Side-chain swaps in a minibinder against a DUF1987 domain-containing protein

The target is a DUF1987 domain-containing protein from Flavobacteriales.

Target sequence: MEYTEIIATNTTPLILLNHQGTIEIIGKCIPENSAEFWGRVQEWFFGYMKNPASHTTIIIQIDYLNTSSSKELLHLLYNLNEMVQQGKTAEVKWYYYAEDADMKEVGKDYAHMLKVPFEISEIKLEHII

Starting binder sequence: GPAKRRQVIANLREAVGKLDGSDPVIREVARRVEALKGVETDEEQIDELLKIAILAQEASPTSPDADRAASAVFEQLLFLVR

Predicted starting complex, target first:
Amino acid sequence: MEYTEIIATNTTPLILLNHQGTIEIIGKCIPENSAEFWGRVQEWFFGYMKNPASHTTIIIQIDYLNTSSSKELLHLLYNLNEMVQQGKTAEVKWYYYAEDADMKEVGKDYAHMLKVPFEISEIKLEHII
Amino acid sequence: GPAKRRQVIANLREAVGKLDGSDPVIREVARRVEALKGVETDEEQIDELLKIAILAQEASPTSPDADRAASAVFEQLLFLVR
């Protein structure tokens, strides 16, 4: 059982890539070189797509998403359309913070573009004091 | 709807027309933009636009105009879905 982790930085998200079909993208997506950063993720997906799990879930919780990363994310999520065409199932779980109406709308935009189920859910920071 | 789909085509013709037409990637993008005239639903146009965006995105490491084309298509995808 093997997975790949890309550790988060101030400008790039945490990414967990699991051959069992769970992918997580969490944090800020404002890399200085979007093609270089996302190229590593897309290369993993290229290999994964050769023998994907029967069900793939991409969990997304993004704080910031610059324009170049928005295109790269679309390219990444488009792989799920390919999986469905192969007879697999896939879904996206899109989480946004309550104050981030823009990120909620970004999730809706992708949901409209793609043919896989999107679950768009609000996250609230709750502290017990 | 039909009006948005026609506007998408008009916008892409303008954006792609400013790019290097001798670039084979840009010529292919232009051909696919013209083929959008045959698309009769928003769902079909979204699917074709996605394919154009991906084609251009994959060529962008070796073609700066391919990056501009991918951005233009992405903007029209947003316009169409909203």

All structures and effects on binding here are computed, presumably reasonable guesses from a prediction model rather than measurements.

1. With L78Y, the binder is expected to bind much less tightly than its parent, the starting design. On binder helix 4, Tyr78 lies against the target's Asp109 and Met113, as leucine did. Elsewhere, binder Asp47 gains contacts, but the hydrogen bond from binder Gln57 to target Glu72 goes, as do the salt bridge from binder Asp67 to target Lys71 and the contact of binder Phe74 with target Ser70. The larger ring may shift how the helix sits. Leucine stays.

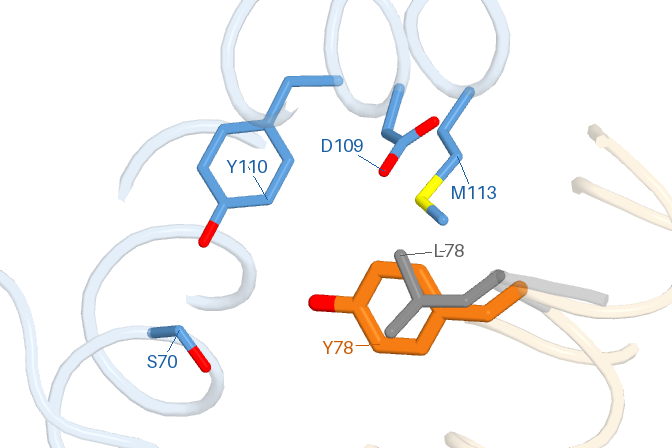
L78Y near target Ser70, Asp109, Tyr110 and Met113, with the old side chain in gray, the new one in orange and the target's residues in blue. Dashes in these pictures mark polar contacts in a single prediction; the description keeps to bonds found in a majority of the models.

2. Introduced into the binder, I54W gives a predicted affinity that is severely compromised. Ile54, on binder helix 3, rests against the target's His75 and Tyr78. Tryptophan keeps these contacts and also reaches target Leu74, but binder Gln57 comes away from target Lys71 and binder Glu58 from target His75. The indole probably takes up room at its neighbors' expense, and the swap is dropped.

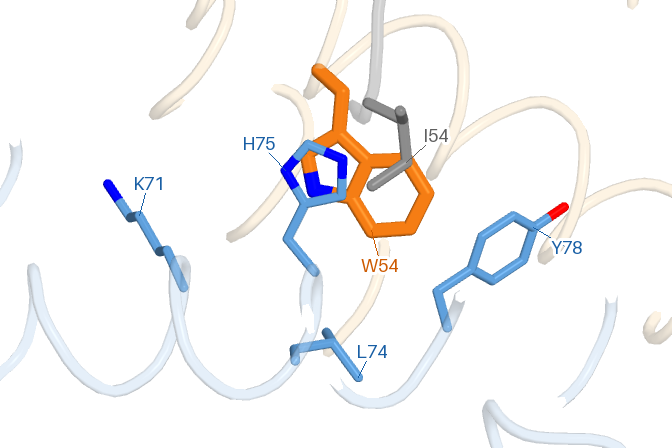
I54W with target Lys71, Leu74, His75 and Tyr78.

3. With D47E, the modelled binder grips the target about the same. Asp47, on binder helix 3, only grazes the target's Lys115, whereas the longer glutamate hydrogen-bonds to target Tyr78. The new bond brings no evident gain, perhaps because water would serve those polar groups equally well. The parent is unchanged.

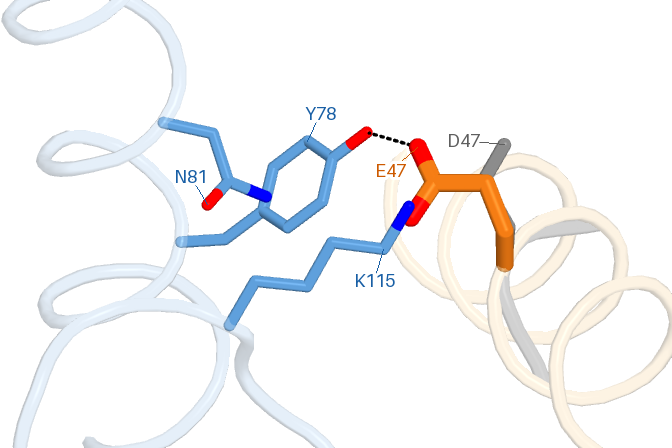
D47E with target Tyr78, Asn81 and Lys115.

4. With K51Y, the binder is expected to bind just as tightly. Lys51, also on binder helix 3, makes only marginal contact with the target's Tyr78, and tyrosine does no more. Two aromatic rings could stack in principle, but this position seems too peripheral for that, so lysine remains.

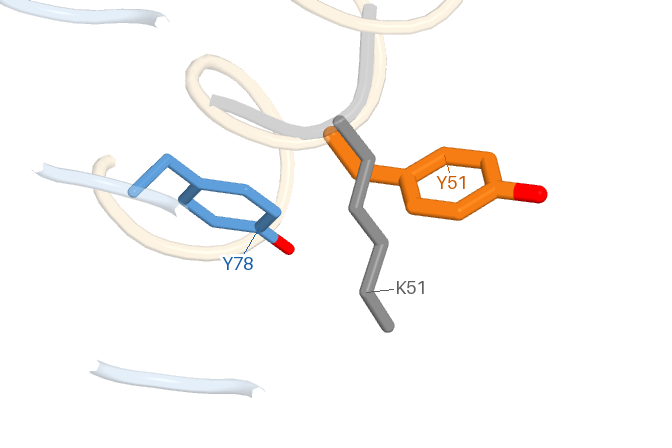
K51Y beside target Tyr78.

5. Q57N improves the predicted affinity, and this mutant becomes the parent. On binder helix 3, Gln57 leaned against the target's Lys71 and hydrogen-bonded to its Glu72. Asparagine, one methylene shorter, hydrogen-bonds to both and to target His75. Binder Ala70 also settles against Lys71, while the bonds from binder Glu58 to His75 and binder Ser71 to Lys71 are lost. An amide can both donate and accept hydrogen bonds, and the shorter tether appears to place it better among these polar residues.

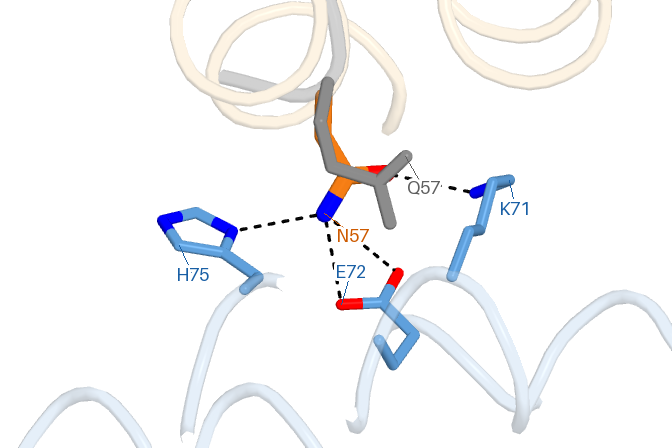
Q57N with target Lys71, Glu72 and His75.

6. With L77V, the binder is predicted to grip the target less well than the Q57N parent. Leu77, on binder helix 4, sits against the target's Met113. Valine still touches the methionine, but binder Ile46 no longer does. The shorter side chain likely loosens the hydrophobic cluster around Met113, and valine is also a poorer helix former. Leucine is retained.

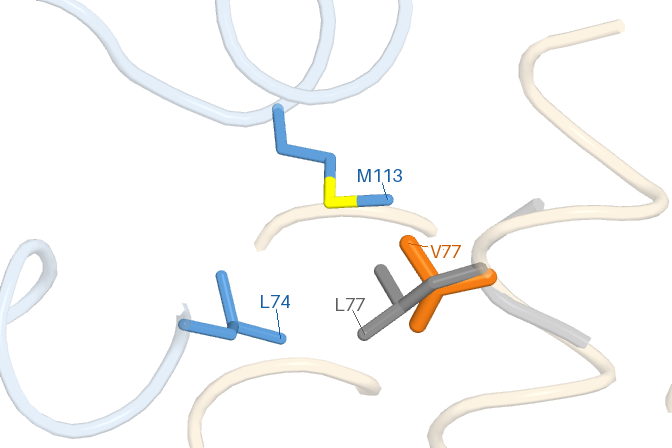
L77V with target Leu74 and Met113.

7. With L77S, binding is expected to be much weaker. Serine at this binder position scarcely reaches the target's Met113 and offers a hydroxyl where leucine offered hydrocarbon. Taken with valine, this suggests that the penalty grows as nonpolar bulk is removed from beside the methionine. The parent stands.

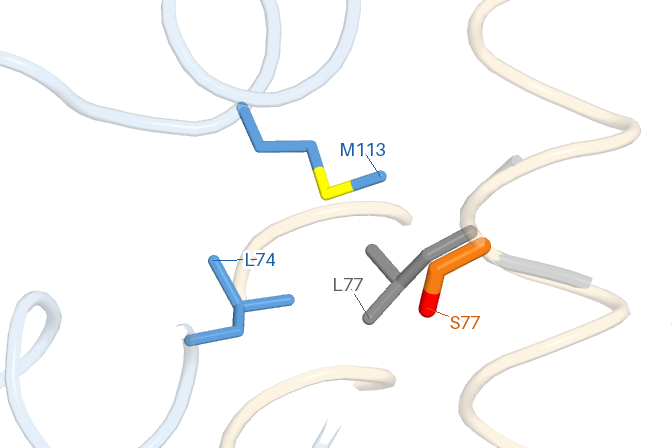
L77S with target Leu74 and Met113.

8. Introduced into the binder, F74H gives a computed affinity that is sharply reduced. Phe74, on binder helix 4, covers the target's Ser70, Lys71 and Leu74, and histidine keeps only Lys71. That lysine also loses its contacts with binder Asn57 and Ala70. New hydrogen bonds, from binder Ser71 to Lys71 and binder Asp47 to target Tyr78, do not compensate. A smaller, polar ring is presumably a poor partner for the target's leucine, and the swap is discarded.

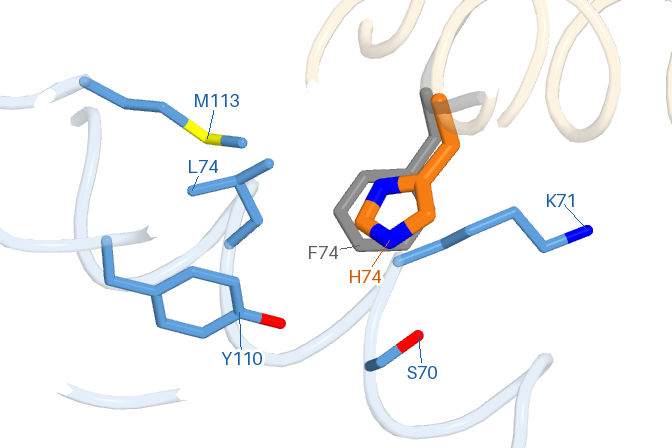
F74H with target Ser70, Lys71, Leu74, Tyr110 and Met113.

9. With E58D, the modelled grip on the target is weaker, so glutamate stays. In this parent, Glu58 on binder helix 3 only brushes the target's His75, and aspartate does likewise. Nearby, target Lys71 trades binder Asn57 and Ala70 for a hydrogen bond with binder Ser71. The contacts at position 58 do not explain the loss, though aspartate's lower helix propensity may contribute.

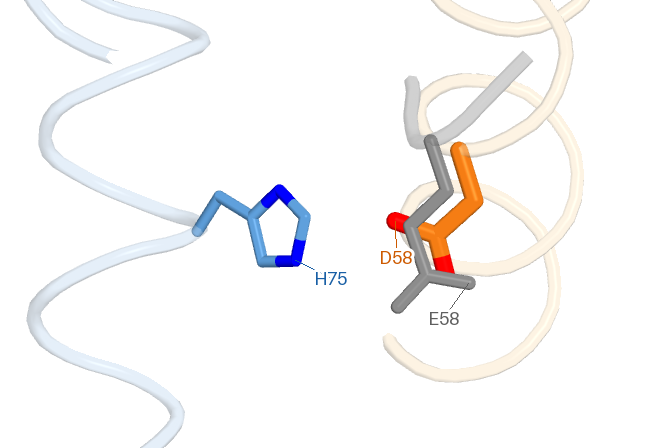
E58D beside target His75.

10. With F74Y, the binder is expected to bind less tightly. Tyrosine preserves the ring's contacts with the target's Lys71 and Leu74 but gives up target Ser70. The neighbors rearrange as they did with histidine, and the salt bridge from binder Asp67 to Lys71 breaks as well. The penalty is smaller than for histidine, plausibly because Leu74 stays covered, but even one added hydroxyl seems to fit poorly. Phenylalanine is kept.

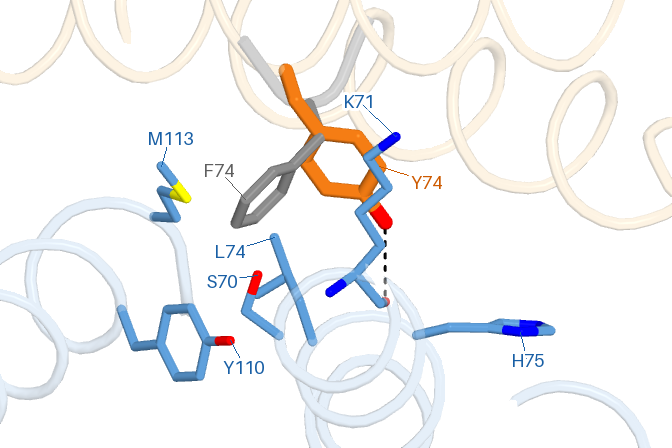
F74Y with target Ser70, Lys71, Leu74, His75, Tyr110 and Met113.

11. F74Q badly compromises the predicted affinity and is not carried forward. Glutamine hydrogen-bonds to the target's Ser70 and lies along its Lys71, but leaves target Leu74, while binder Asn57 loses its bonds to Lys71 and target His75. Both of the large losses at this binder position involve giving up Leu74. I read the site as favoring a nonpolar ring, for which a hydrogen bond is no substitute.

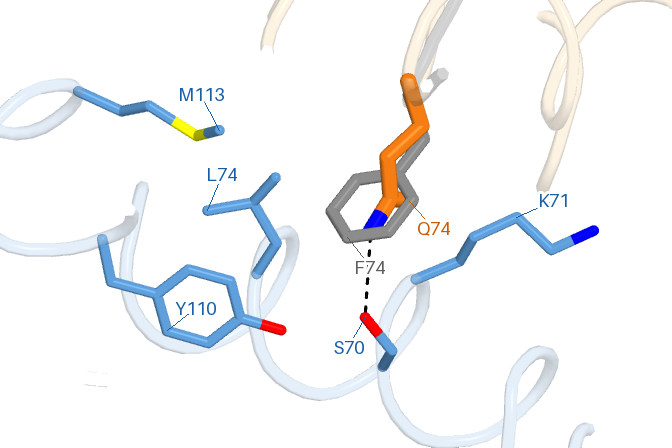
F74Q with target Ser70, Lys71, Leu74, Tyr110 and Met113.

12. With R82V, this binder is predicted to hold the target less firmly. Arg82, the binder's last residue, lies just beyond helix 4, where it rests against the target's Asp109 and forms a salt bridge with it. Valine is short and uncharged and makes only a glancing contact. Losing both reach and charge pairing is the likely cost, so arginine remains.

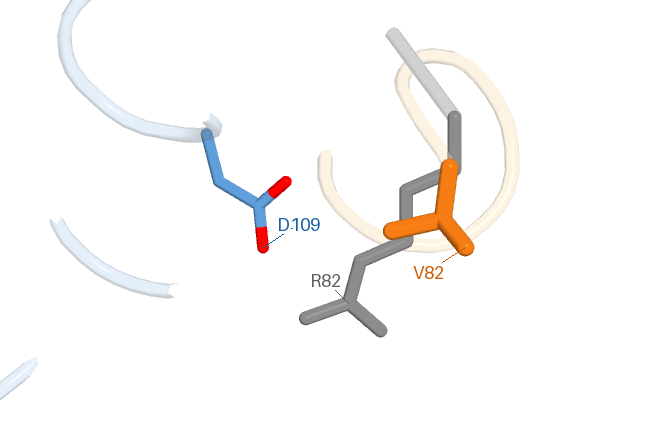
R82V beside target Asp109.

13. With L50K, the binder is expected to bind far less tightly. Leu50, on binder helix 3, nestles against the target's Leu74 and Tyr78. The mutant cannot be placed reliably on the target, so its contacts cannot be read. Burying a charge against that hydrophobic surface would be costly, which is a reasonable explanation but only an inference. The parent is unchanged.

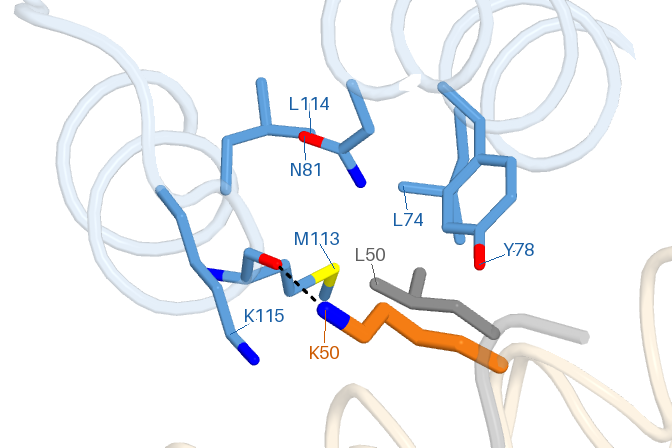
L50K with target Leu74, Tyr78, Asn81, Met113, Leu114 and Lys115.

14. Introduced into the binder, A70T gives a lower predicted affinity and is dropped. Ala70, on binder helix 4, sits against the target's Lys71, whereas threonine hardly meets it. The lysine also switches its hydrogen bond from binder Asn57 to binder Ser71. Threonine may disturb this local arrangement, but such small changes do not establish the cause.

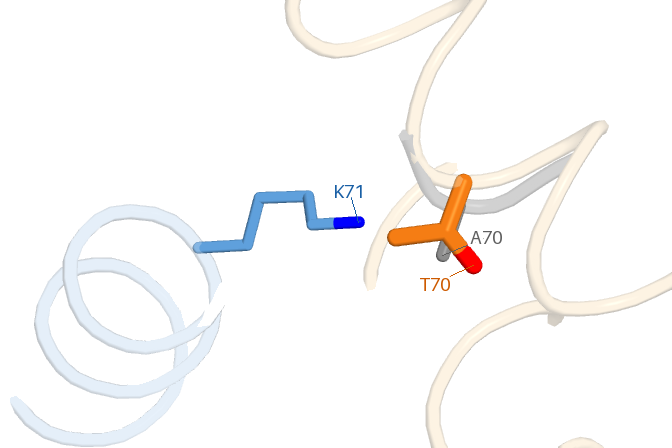
A70T beside target Lys71.

15. With K51T, the computed grip is about the same. Threonine, like lysine and tyrosine before it, only skims the target's Tyr78, and the one addition elsewhere is a contact between binder Ser71 and target Lys71. With such different side chains behaving alike, binder position 51 appears to contribute little. Lysine stays.

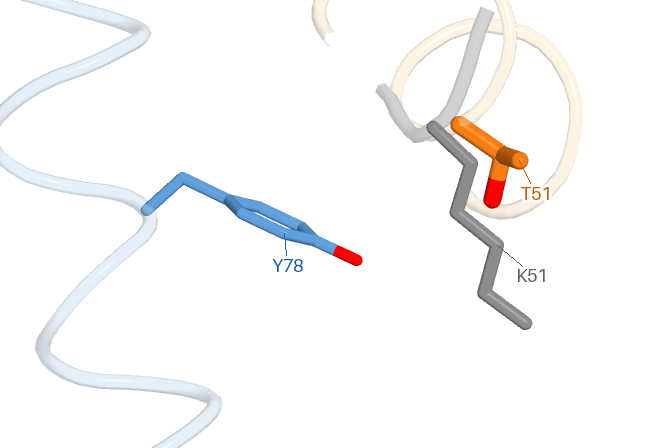
K51T beside target Tyr78.

16. With I54P, binding is expected to weaken greatly. Proline keeps isoleucine's contact with the target's His75 but not with its Tyr78. Further off, binder Asn57 and Ala70 let go of target Lys71, and binder Leu78 leaves target Met113. Proline lacks the backbone NH that a helix needs, so it probably distorts binder helix 3 as well as shrinking the contact. Isoleucine is retained.

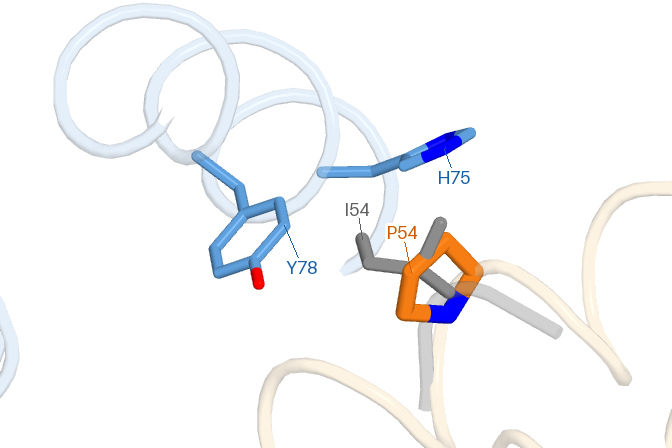
I54P with target His75 and Tyr78.

17. Introduced into the binder, A53F gives a predicted affinity that is improved, and this mutant, which also carries Q57N, becomes the parent. Ala53, on binder helix 3, had no persistent contact with the target. Phenylalanine reaches target Lys71, Leu74 and His75, apparently filling unused space with a nonpolar ring. Lys71 again exchanges binder Asn57 and Ala70 for binder Ser71. Since that exchange also appears in mutants predicted to be weaker, it is a poor guide to the outcome by itself.

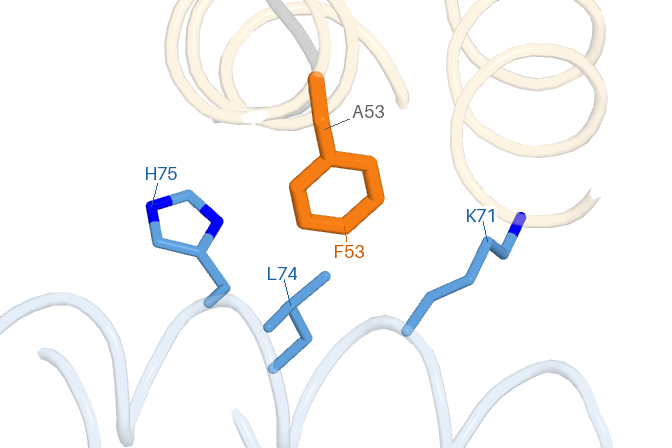
A53F with target Lys71, Leu74 and His75.

18. With A70I, the binder is predicted to grip the target about as well as the parent. Binder Ala70 now only grazes the target's Lys71, and isoleucine gets no better purchase. Binder Asn57 gains a contact with target His75 but loses its bond to target Glu72, and the salt bridge from binder Asp67 to Lys71 goes. Isoleucine is tolerated where threonine was not, but the parents differ, so the two cannot be compared cleanly. Alanine stays.

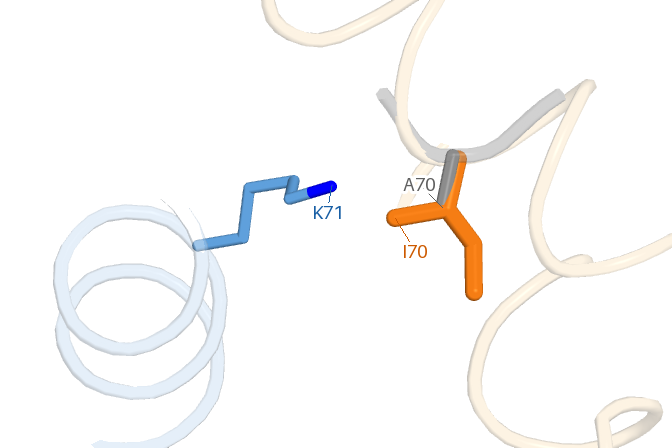
A70I beside target Lys71.

The best design overall is A53F/Q57N, which has a confidently modelled interface and is predicted to bind much more tightly than the starting binder.

Final binder sequence: GPAKRRQVIANLREAVGKLDGSDPVIREVARRVEALKGVETDEEQIDELLKIFILANEASPTSPDADRAASAVFEQLLFLVR

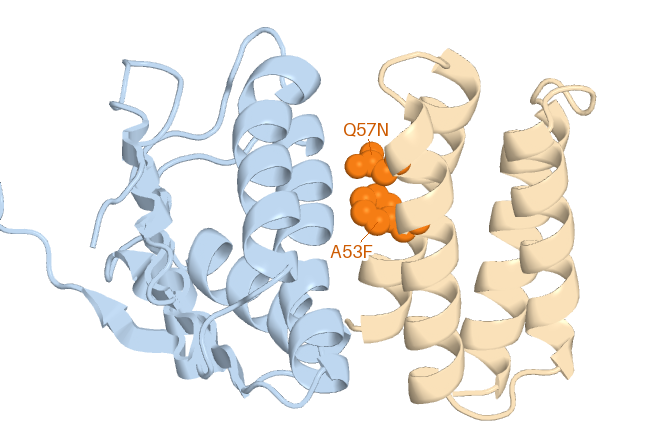
The whole final complex, with the target in pale blue, the binder in pale orange and the side chains changed by A53F/Q57N as orange spheres.

For this target, the predictions favor close-fitting nonpolar side chains on binder helices 3 and 4. Binder Leu50, Phe53 and Phe74 converge on target Leu74, while Leu50 and Ile54 cover target Tyr78. Position 50 does best with leucine, 54 with isoleucine, and 53 and 74 with a plain phenyl ring. Target Met113 gathers binder Ile46, Leu77, Leu78 and Val81, with leucine preferred at both 77 and 78. Ile46 and Val81 were never varied, so their roles rest on the modelled contacts alone.

Around these patches, the predictions favor polar groups of the right reach: a short amide at binder position 57 for target Glu72 and His75, arginine at 82 for target Asp109, and glutamate over aspartate at 58. In the final model, binder Asp67 and Ser71 engage target Lys71, and binder Asp47 pairs with target Lys115, although glutamate does as well at 47. Binder position 51 is permissive, and nothing tried at 70 beats alanine.

The changes to avoid, by these predictions, are charge at binder position 50, polarity at 74, a smaller side chain at 77, proline within helix 3, and bulky aromatics at 54 or 78, where the side chain already meets the target. Added bulk is favored at 53, where a small residue had left the target's surface out of reach.